# Minibinder design against a HIT domain-containing protein

The starting design was a 77-residue minibinder, modelled with one face of its β-sheet against a HIT domain-containing protein from Candidatus Uhrbacteria. Nothing here was measured: all structures and outcomes are computed predictions.

Target sequence (possibly one domain of the protein): MNDETIFQKILKKEVPADIVAEDDGALAFMDVTPVSPGHVLVIPKGKTGQNLYDTDTDAMAPVWRMVQSIAPRVARALGADGFNIIMNNKAAAGQRVFSPHVHIIPRFEGDGLKSWPKIERRAEEISADAAKIRDALKES

Starting sequence: MEVEVKAIKGKFPGTNWTYYVVNIYDAKTGDELAEITMYTKDGKVAFIFAWYNPDSELSKEELFAIAMKTVEELKKQ

The predicted pose of the binder on its target:
């Protein structure tokens, strides 16, 4: 039996959180180690796996709906100049808590948060990548 | 090896809950080695979440000990 994640305990009200939005399918609350003022997490209430690899679309749909509904208002409330929506799937992408959660990160002009560096990828390589992806998407 | 430690203590107003977050970094590289989050209720440990960098030269036991020492310092504040 795997131990429950901190987010599962928050859903069960066993650990407190500063909840900012809630409906039947999703819960939004404040990150206690924010990367920016107003950093919010949104989690599904339904049965899930660890991330998008193993969680049904139906369980995540309320999360995406809540994210789109609240993210602009979260940013406005904090006086932000914009926001990012980020979900990390598996450790290689930075996932550290292995139940699904989506970040709303308000952004401010000059906040110093860096974008991912770009790589060199030639046109032929990009075309080859696309072909692999098309083939993979046909296999469902 | 030399580490840098960042830590916060917070409370949920109107409750008996306190939380501590300790982030431990390699002082030379800046790489994060661990993040330990501890929730207490009425001063007693209720839940600990810990992430350890698998590439860390320090063991989980060493990193946890650093975090707990840091939490004890924060409790004095």
């Amino acid at each position: 039996m795997n131990d429950e994640t901190i987010f599962q305990k928050i859903l069960k009200k066993e650990v407190p959180a500063d909840i900012v939005a809630e409906d039947d399918g999703a819960l939004a609350f404040m990150d206690v180690t924010p990367v920016s003022p107003g950093h919010v997490l949104v989690i599904p209430k339904g049965k899930t796996g660890q991330n998008l690899y193993d969680t049904d679309t139906d369980a995540m749909a309320p999360v995406w709906r809540m994210v789109q509904s609240i993210a602009p208002r979260v940013a406005r409330a904090l006086g932000a100049d914009g926001f990012n929506i980020i979900m990390n799937n598996k450790a290689a992408a930075g996932q550290r808590v292995f139940s699904p959660h989506v970040h709303i990160i308000p952004r401010f002009e000059g906040d110093g948060l860096k974008s991912w560096p770009k790589i060199e990828r030639r046109a032929e390589e990009i075309s080859a990548d696309a072909a692999k992806i098309r083939d993979a998407l046909k296999e469902s | 090896m030399e580490v840098e430690v960042k830590a916060i203590k917070g409370k949920f107003p109107g409750t008996n809950w306190t939380y501590y977050v300790v982030n431990i970094y390699d002082a030379k590289t800046g790489d994060e080695l661990a993040e330990i989050t501890m929730y207490t209720k009425d001063g007693k440990v209720a839940f600990i979440f810990a992430w350890y960098n698998p590439d860390s030269e320090l063991s989980k036991e060493e990193l946890f000990a650093i975090a707990m020492k840091t939490v004890e310092e924060l409790k004095k504040q």

The binder's Phe12, Trp17, Tyr39 and Phe47 covered the target's helical Ile6 and Lys9 and its loop from Glu14 to Asp18. Binder Tyr19 and Val21 met target Val32 and Thr33. Further along, binder Glu32, Glu35, Phe49 and Trp51 faced the target loop carrying Arg96 and Val97.

A script chose the edits, all on the binder. Each candidate was built on and compared with the parent sequence, meaning the best design up to that point.

Candidate 1. Phe49Asp replaced a ring on strand 4 that lay against target Val97. Predicted binding surpassed that of the parent sequence, and the edit was carried forward. Asp49 touched target Ile6 instead, and binder Phe47 gained contact with target Thr5. The smaller side chain may have let the sheet settle against the target helix. Its negative charge may also have suited the nearby target Arg96, although no salt bridge appeared.

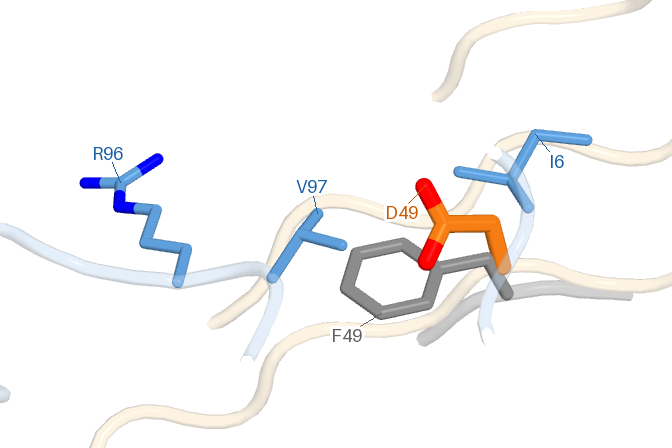
Phe49Asp with target Ile6, Arg96 and Val97, showing the old side chain in gray, the new one in orange and target residues in blue. These views use one predicted model apiece and draw its polar contacts as dashes; the discussion ignores those that don't recur across predictions.

Candidate 2. Lys69Glu reversed a charge on the binder's helix, at a position with no persistent target contact. The short version: likely no change in binding, so the parent sequence stayed. Glu69 also stood clear of the target, which probably explains why its charge mattered little.

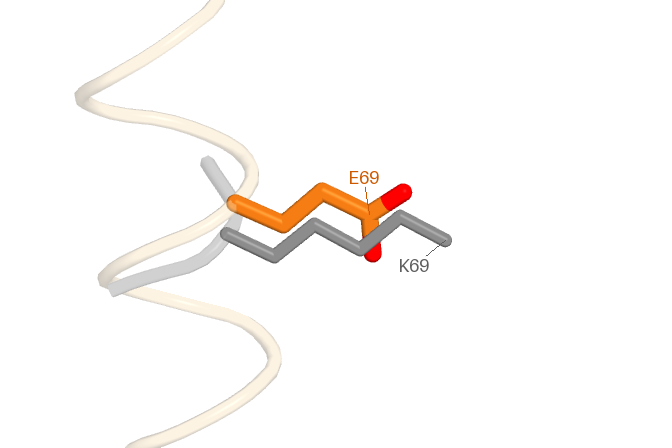
Lys69Glu, with no target residue close enough to be drawn.

Candidate 3. Tyr39His/Phe47Met changed Tyr39 on strand 3, which touched target Ile6 and Val15, and Phe47 on strand 4, which touched target Thr5, Ile6 and Lys9. Predicted affinity decreased sharply, and the pair was dropped. His39 lost Ile6, Met47 lost Thr5, and binder Asp49 also came away from Ile6. Thinner coverage of the hydrophobic Ile6 was a plausible cause, though the loss could not be divided between the edits.

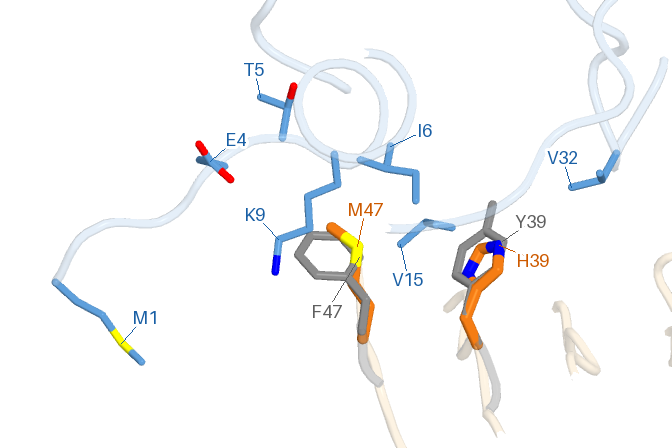
Tyr39His/Phe47Met with target Thr5, Ile6, Lys9 and Val15.

Candidate 4. Trp17Met replaced a strand 2 indole that spanned target Glu14, Val15 and Pro16. Computed affinity fell far below that of the parent sequence, which was kept. Met17 reached only Pro16, and binder Phe47 lost target Thr5. Methionine is hydrophobic but narrow and flexible, so this stretch of loop appeared to need a broad, flat surface.

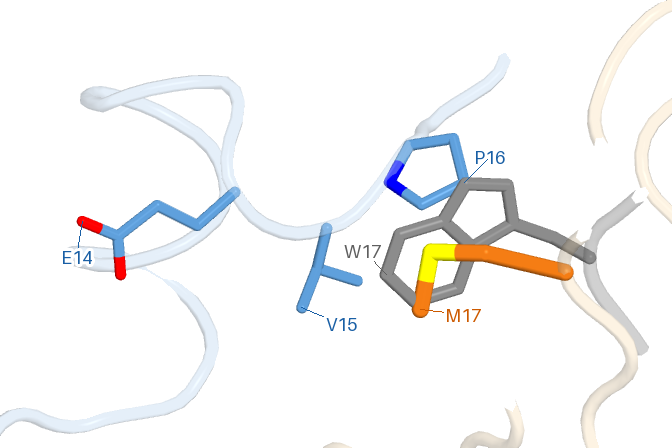
Trp17Met with target Glu14, Val15 and Pro16.

Candidate 5. Glu32Asp/Tyr39Ser shortened a loop residue that formed a salt bridge with target Arg96 and removed the ring over target Ile6 and Val15. Set against the parent sequence, modelled binding was far inferior, and neither edit was kept. Asp32 preserved the salt bridge and lay against Arg96, whereas Ser39 only grazed Val15. The lost ring was therefore the likelier cause, although neither edit was tested alone.

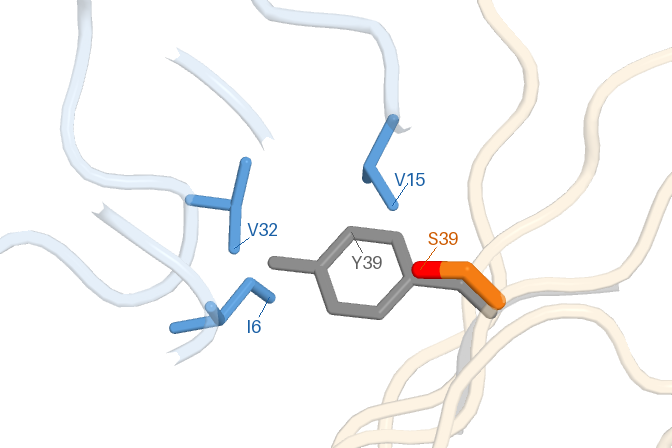
Tyr39Ser with target Ile6, Val15 and Val32.

Candidate 6. Asp49Thr/Trp51Phe altered two strand 4 residues, which touched target Ile6 and Arg96 respectively. Predicted binding trailed that of the parent sequence, which stood. Both new side chains kept those partners, but binder Phe47 lost target Thr5. Removing the charge at 49 could have contributed, as could the smaller ring at 51, since tryptophan generally makes a stronger cation–π partner for arginine than phenylalanine does.

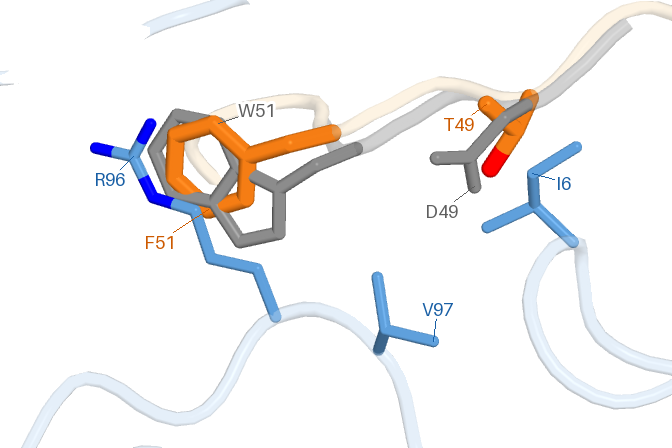
Asp49Thr/Trp51Phe with target Ile6, Arg96 and Val97.

Candidate 7. Glu35Trp/Phe47Glu replaced a strand 3 acid that touched target Thr33 and formed a salt bridge with target Arg96, along with the ring on target Thr5, Ile6 and Lys9. The short version: likely worse binding, and the pair was discarded. Trp35 traded its partners for target Val97. Glu47 formed a salt bridge with Lys9 and touched target Val15, but left Thr5 and Ile6. The new ion pair apparently did not make up for the lost packing or the added bulk at 35.

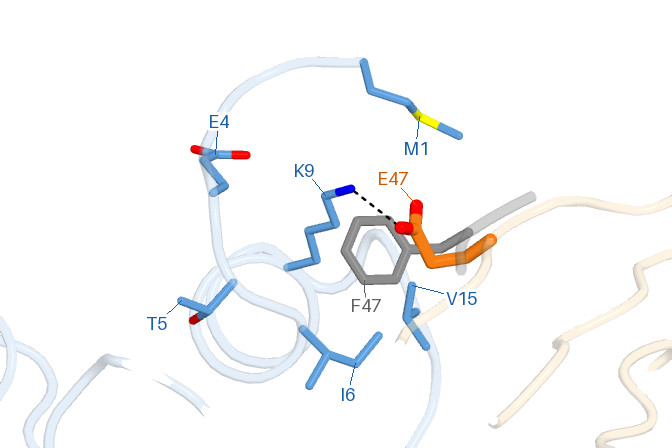
Phe47Glu with target Thr5, Ile6, Lys9 and Val15.

Candidate 8. Val21His/Tyr39Trp enlarged the strand 2 residue on target Thr33 and the ring on target Ile6 and Val15. Predicted affinity decreased relative to the parent sequence, so the edits went no further. His21 and Trp39 kept the same partners, leaving the result unexplained by contacts. Crowding was one possibility, and the loss of a strand-favoring valine was another.

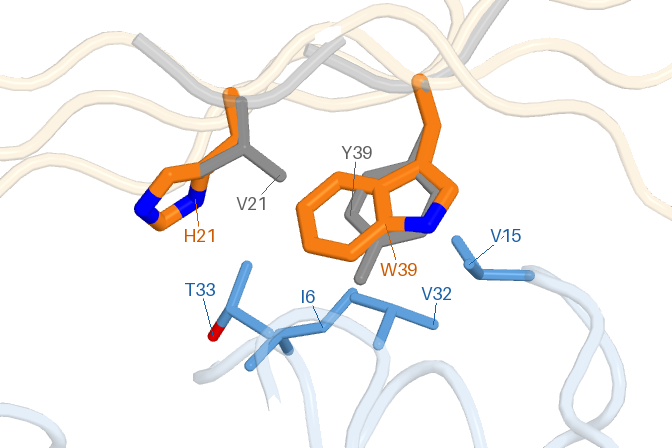
Val21His/Tyr39Trp with target Ile6, Val15, Val32 and Thr33.

Candidate 9. Phe12Gln put a polar side chain in place of a loop ring that rested on target Pro16 and Ala17. Computed affinity fell steeply, and the parent sequence was retained. Gln12 held only Pro16. Aromatic faces stack well on proline, and a flexible amide was probably a poor cover for this small nonpolar patch.

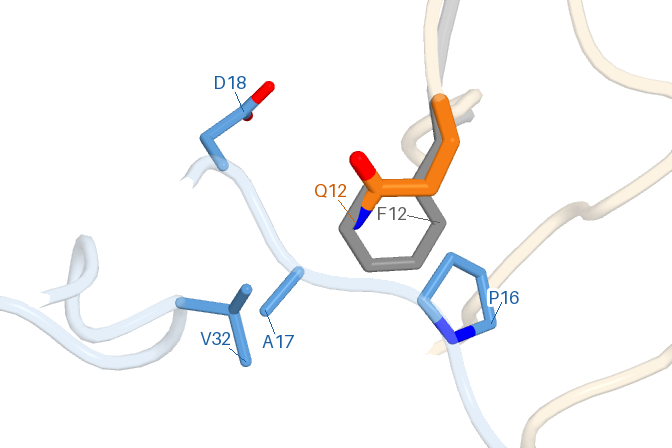
Phe12Gln with target Pro16, Ala17, Asp18 and Val32.

Candidate 10. Phe12Lys/Phe47Leu removed the ring on target Pro16 and Ala17 and the ring on target Thr5, Ile6 and Lys9. Modelled binding was far inferior to that of the parent sequence, and both edits were dropped. Lys12 touched Pro16 and made a hydrogen bond to the Ala17 backbone, while Leu47 exchanged Thr5 for target Val15. These new contacts seemed a poor substitute for aromatic packing, though the share of each edit was unknown.

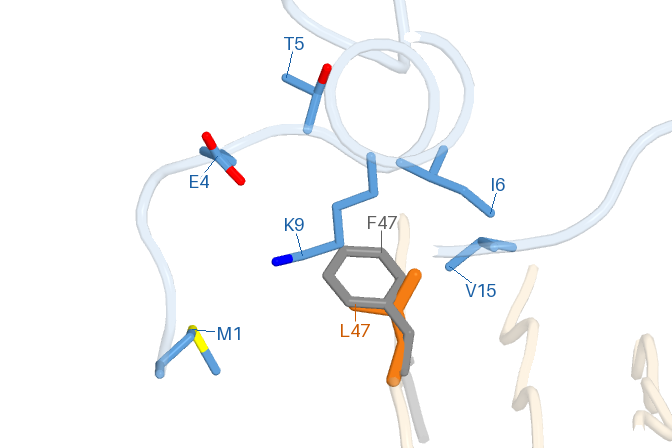
Phe47Leu with target Thr5, Ile6, Lys9 and Val15.

Candidate 11. Val21Ile/Thr70Ala lengthened the residue on target Thr33 and trimmed a helix residue with no lasting target contact. Predicted binding resembled that of the parent sequence, which remained in place. Ile21 reached target Val32 as well as Thr33, and Ala70 stayed away from the interface. Isoleucine shares valine's β-branched, nonpolar character, which probably made it acceptable, but the added contact brought no evident gain.

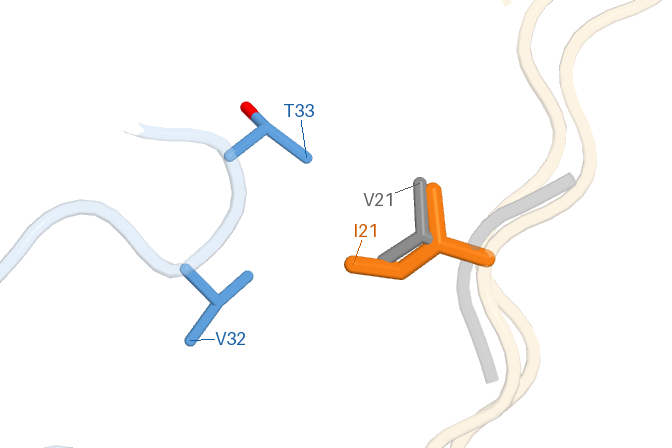
Val21Ile with target Val32 and Thr33.

Candidate 12. Tyr39Ile/Phe47Leu put aliphatic side chains in place of the rings that together covered target Thr5, Ile6, Lys9 and Val15. The short version: likely worse binding, so the pair was set aside. Ile39 lost Ile6, Leu47 gave up Thr5 for Val15, and binder Trp17 lost target Glu14. Hydrophobicity alone appeared insufficient here, with the reach and shape of at least one ring also mattering.

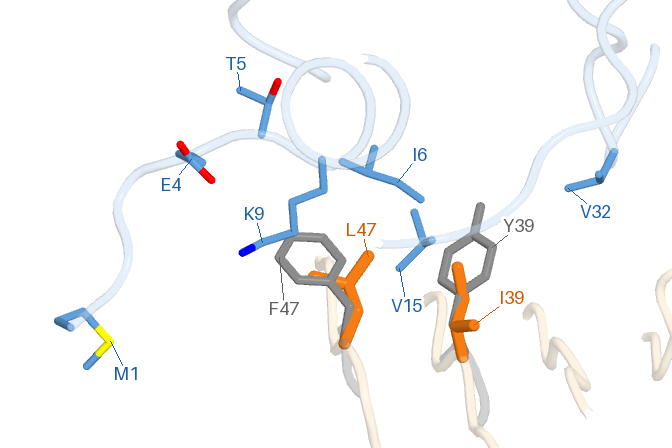
Tyr39Ile/Phe47Leu with target Thr5, Ile6, Lys9 and Val15.

Candidate 13. Tyr19Arg/Tyr39Trp changed the strand 2 tyrosine on target Val32 and the strand 3 tyrosine on target Ile6 and Val15. Predicted affinity decreased greatly, and the parent sequence was kept. Arg19 still touched Val32 and Trp39 added target Pro16, but binder Glu35 lost its salt bridge with target Arg96 and binder Phe47 lost target Thr5. A charge against valine, the larger ring, or both may have shifted the whole sheet.

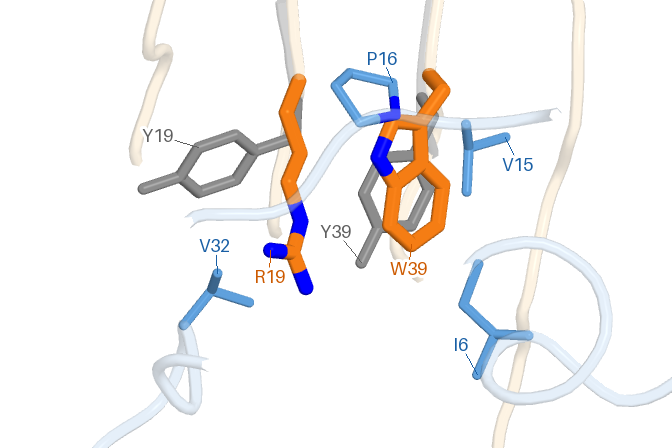
Tyr19Arg/Tyr39Trp with target Ile6, Val15, Pro16 and Val32.

Candidate 14. Glu35Tyr/Asp49Val removed two acids, the first touching target Thr33 and paired with target Arg96, the second touching target Ile6. Computed affinity fell by a wide margin, and neither edit was adopted. Tyr35 lay against Arg96 without the salt bridge and lost Thr33, while Val49 kept Ile6. Bulk at 35 or the loss of Asp49 may have been responsible, but the two could not be separated.

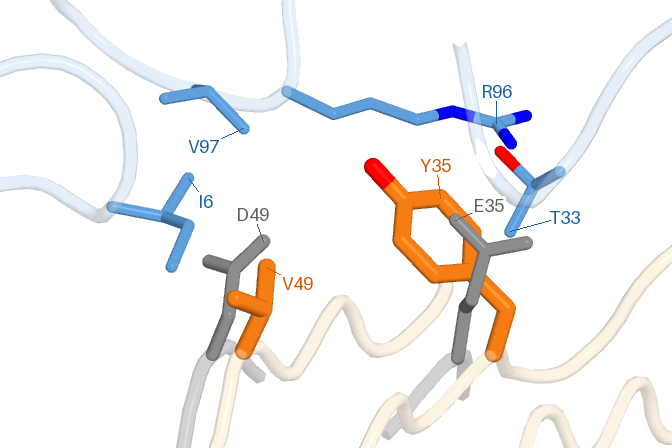
Glu35Tyr/Asp49Val with target Ile6, Thr33, Arg96 and Val97.

Candidate 15. Glu32Leu placed a nonpolar residue in the loop position that formed a salt bridge with target Arg96. Set against the parent sequence, predicted binding was inferior, and the edit was dropped. Leu32 only brushed Arg96. Because this was a lone edit, it suggested that the charge pairing at 32 contributed to the interface.

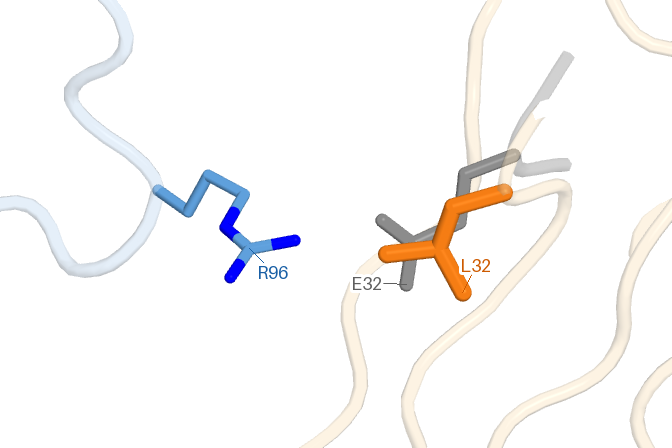
Glu32Leu with target Arg96.

Candidate 16. Glu32Tyr replaced the same salt-bridge partner of target Arg96 with an aromatic residue. Modelled binding trailed far behind that of the parent sequence, which stayed. Tyr32 both lay against Arg96 and formed a hydrogen bond with it, but these neutral contacts apparently could not replace the carboxylate. The contacts did not explain why tyrosine fared worse than leucine.

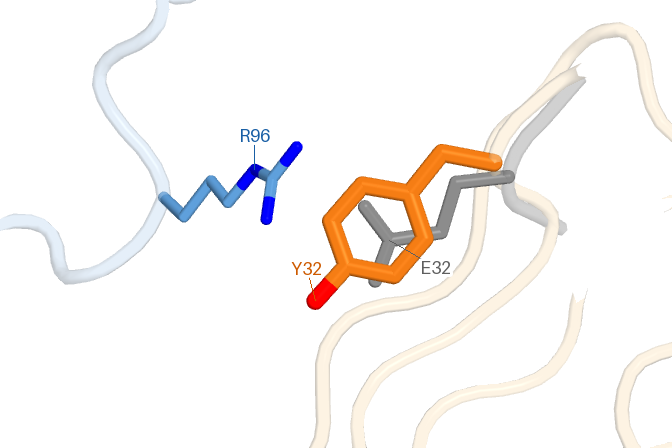
Glu32Tyr with target Arg96.

Candidate 17. Pro13Lys/Thr37Val changed a loop residue and a strand 3 residue, neither in regular contact with the target. The short version: likely better binding, and the candidate became the parent sequence. Lys13 stayed off the target, Val37 lightly touched target Val32 and Thr33, and binder Phe12 now also reached Val32. A methyl in place of a hydroxyl may have suited that patch, or removing proline may have freed the Phe12 loop. Neither edit could be credited alone.

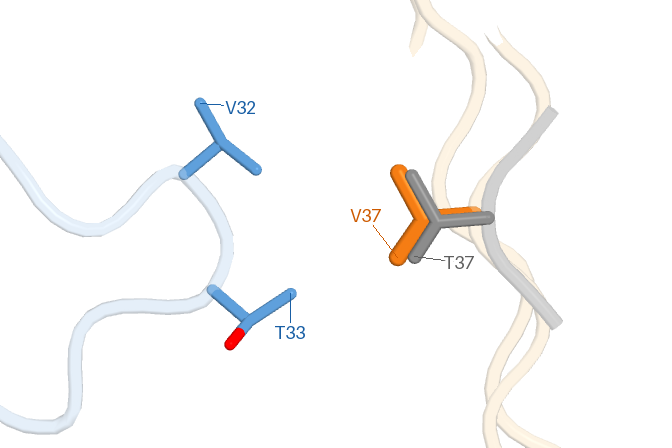
Thr37Val with target Val32 and Thr33.

Candidate 18. Phe12Leu/Trp51Gln replaced the ring on target Pro16, Ala17 and Val32 and the indole on target Arg96. Predicted affinity decreased markedly, and the new parent sequence stood. Leu12 kept only Pro16, Gln51 still touched Arg96, and binder Phe47 lost target Thr5. The shrunken footprint at 12 echoed Phe12Gln, although losing the aromatic face against Arg96 may also have been costly.

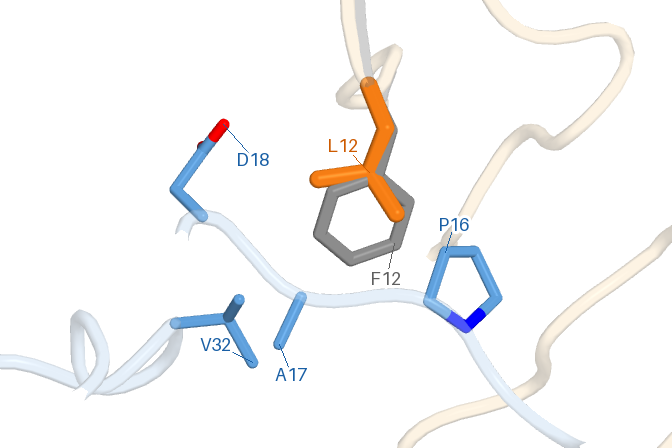
Phe12Leu with target Pro16, Ala17, Asp18 and Val32.

Candidate 19. Glu35Gln neutralized the acid that touched target Thr33 and formed a salt bridge with target Arg96, while preserving its shape. Computed affinity stayed about level, and the parent sequence was retained. Gln35 kept Thr33 but lost the salt bridge. That bridge therefore seemed dispensable, perhaps because binder Glu32 already paired with Arg96. The losses in candidates 7 and 14 more likely came from bulk at 35 or from the accompanying edits.

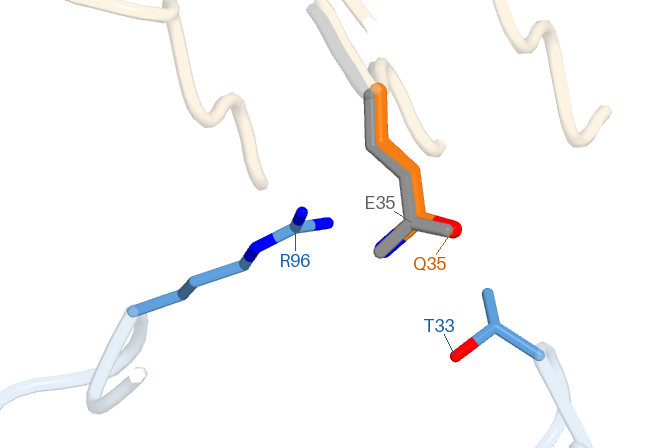
Glu35Gln with target Thr33 and Arg96.

The best design overall was candidate 17, carrying Pro13Lys/Thr37Val/Phe49Asp relative to the start. It was predicted to bind far better than the starting design, and its interface was modelled with confidence.

Final sequence: MEVEVKAIKGKFKGTNWTYYVVNIYDAKTGDELAEIVMYTKDGKVAFIDAWYNPDSELSKEELFAIAMKTVEELKKQ

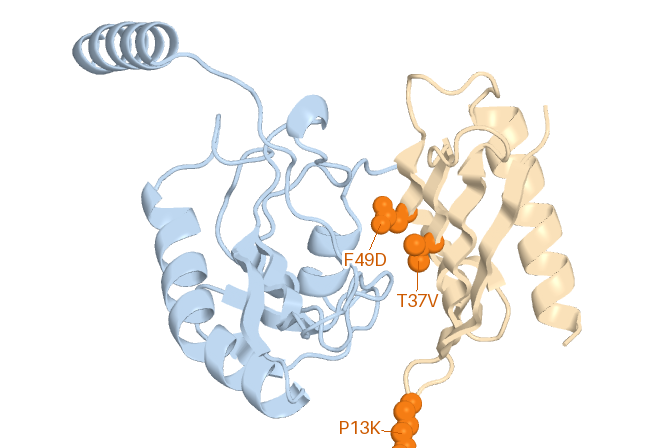
The final complex, with the target in pale blue, the binder in pale orange and the side chains that differ from the start as orange spheres.

Against this target, the predictions favored broad aromatic side chains over the nonpolar surface formed by its Ile6, Val15, Pro16 and Ala17. The evidence was clearest for binder Phe12 and Trp17, where single replacements caused large losses. Binder Tyr39 and Phe47 were also favored, as were Tyr19 on target Val32 and Trp51 on target Arg96, although these were only changed in paired edits.

Near target Arg96, the predictions favored an acid at binder position 32 and aspartate over phenylalanine at 49, while position 35 accepted glutamate or glutamine. Beside target Val32 and Thr33, they were compatible with compact β-branched residues: valine or isoleucine at binder position 21, and valine at 37, which arrived together with Lys13. The edits at binder helix positions 69 and 70 showed no evident effect.

The predictions argued against replacing the interface rings with smaller or polar side chains, and against removing the charge at binder position 32. Candidates with larger rings at 35 or 39 also fared poorly. New hydrogen bonds and salt bridges did not rescue the candidates that gave up aromatic packing.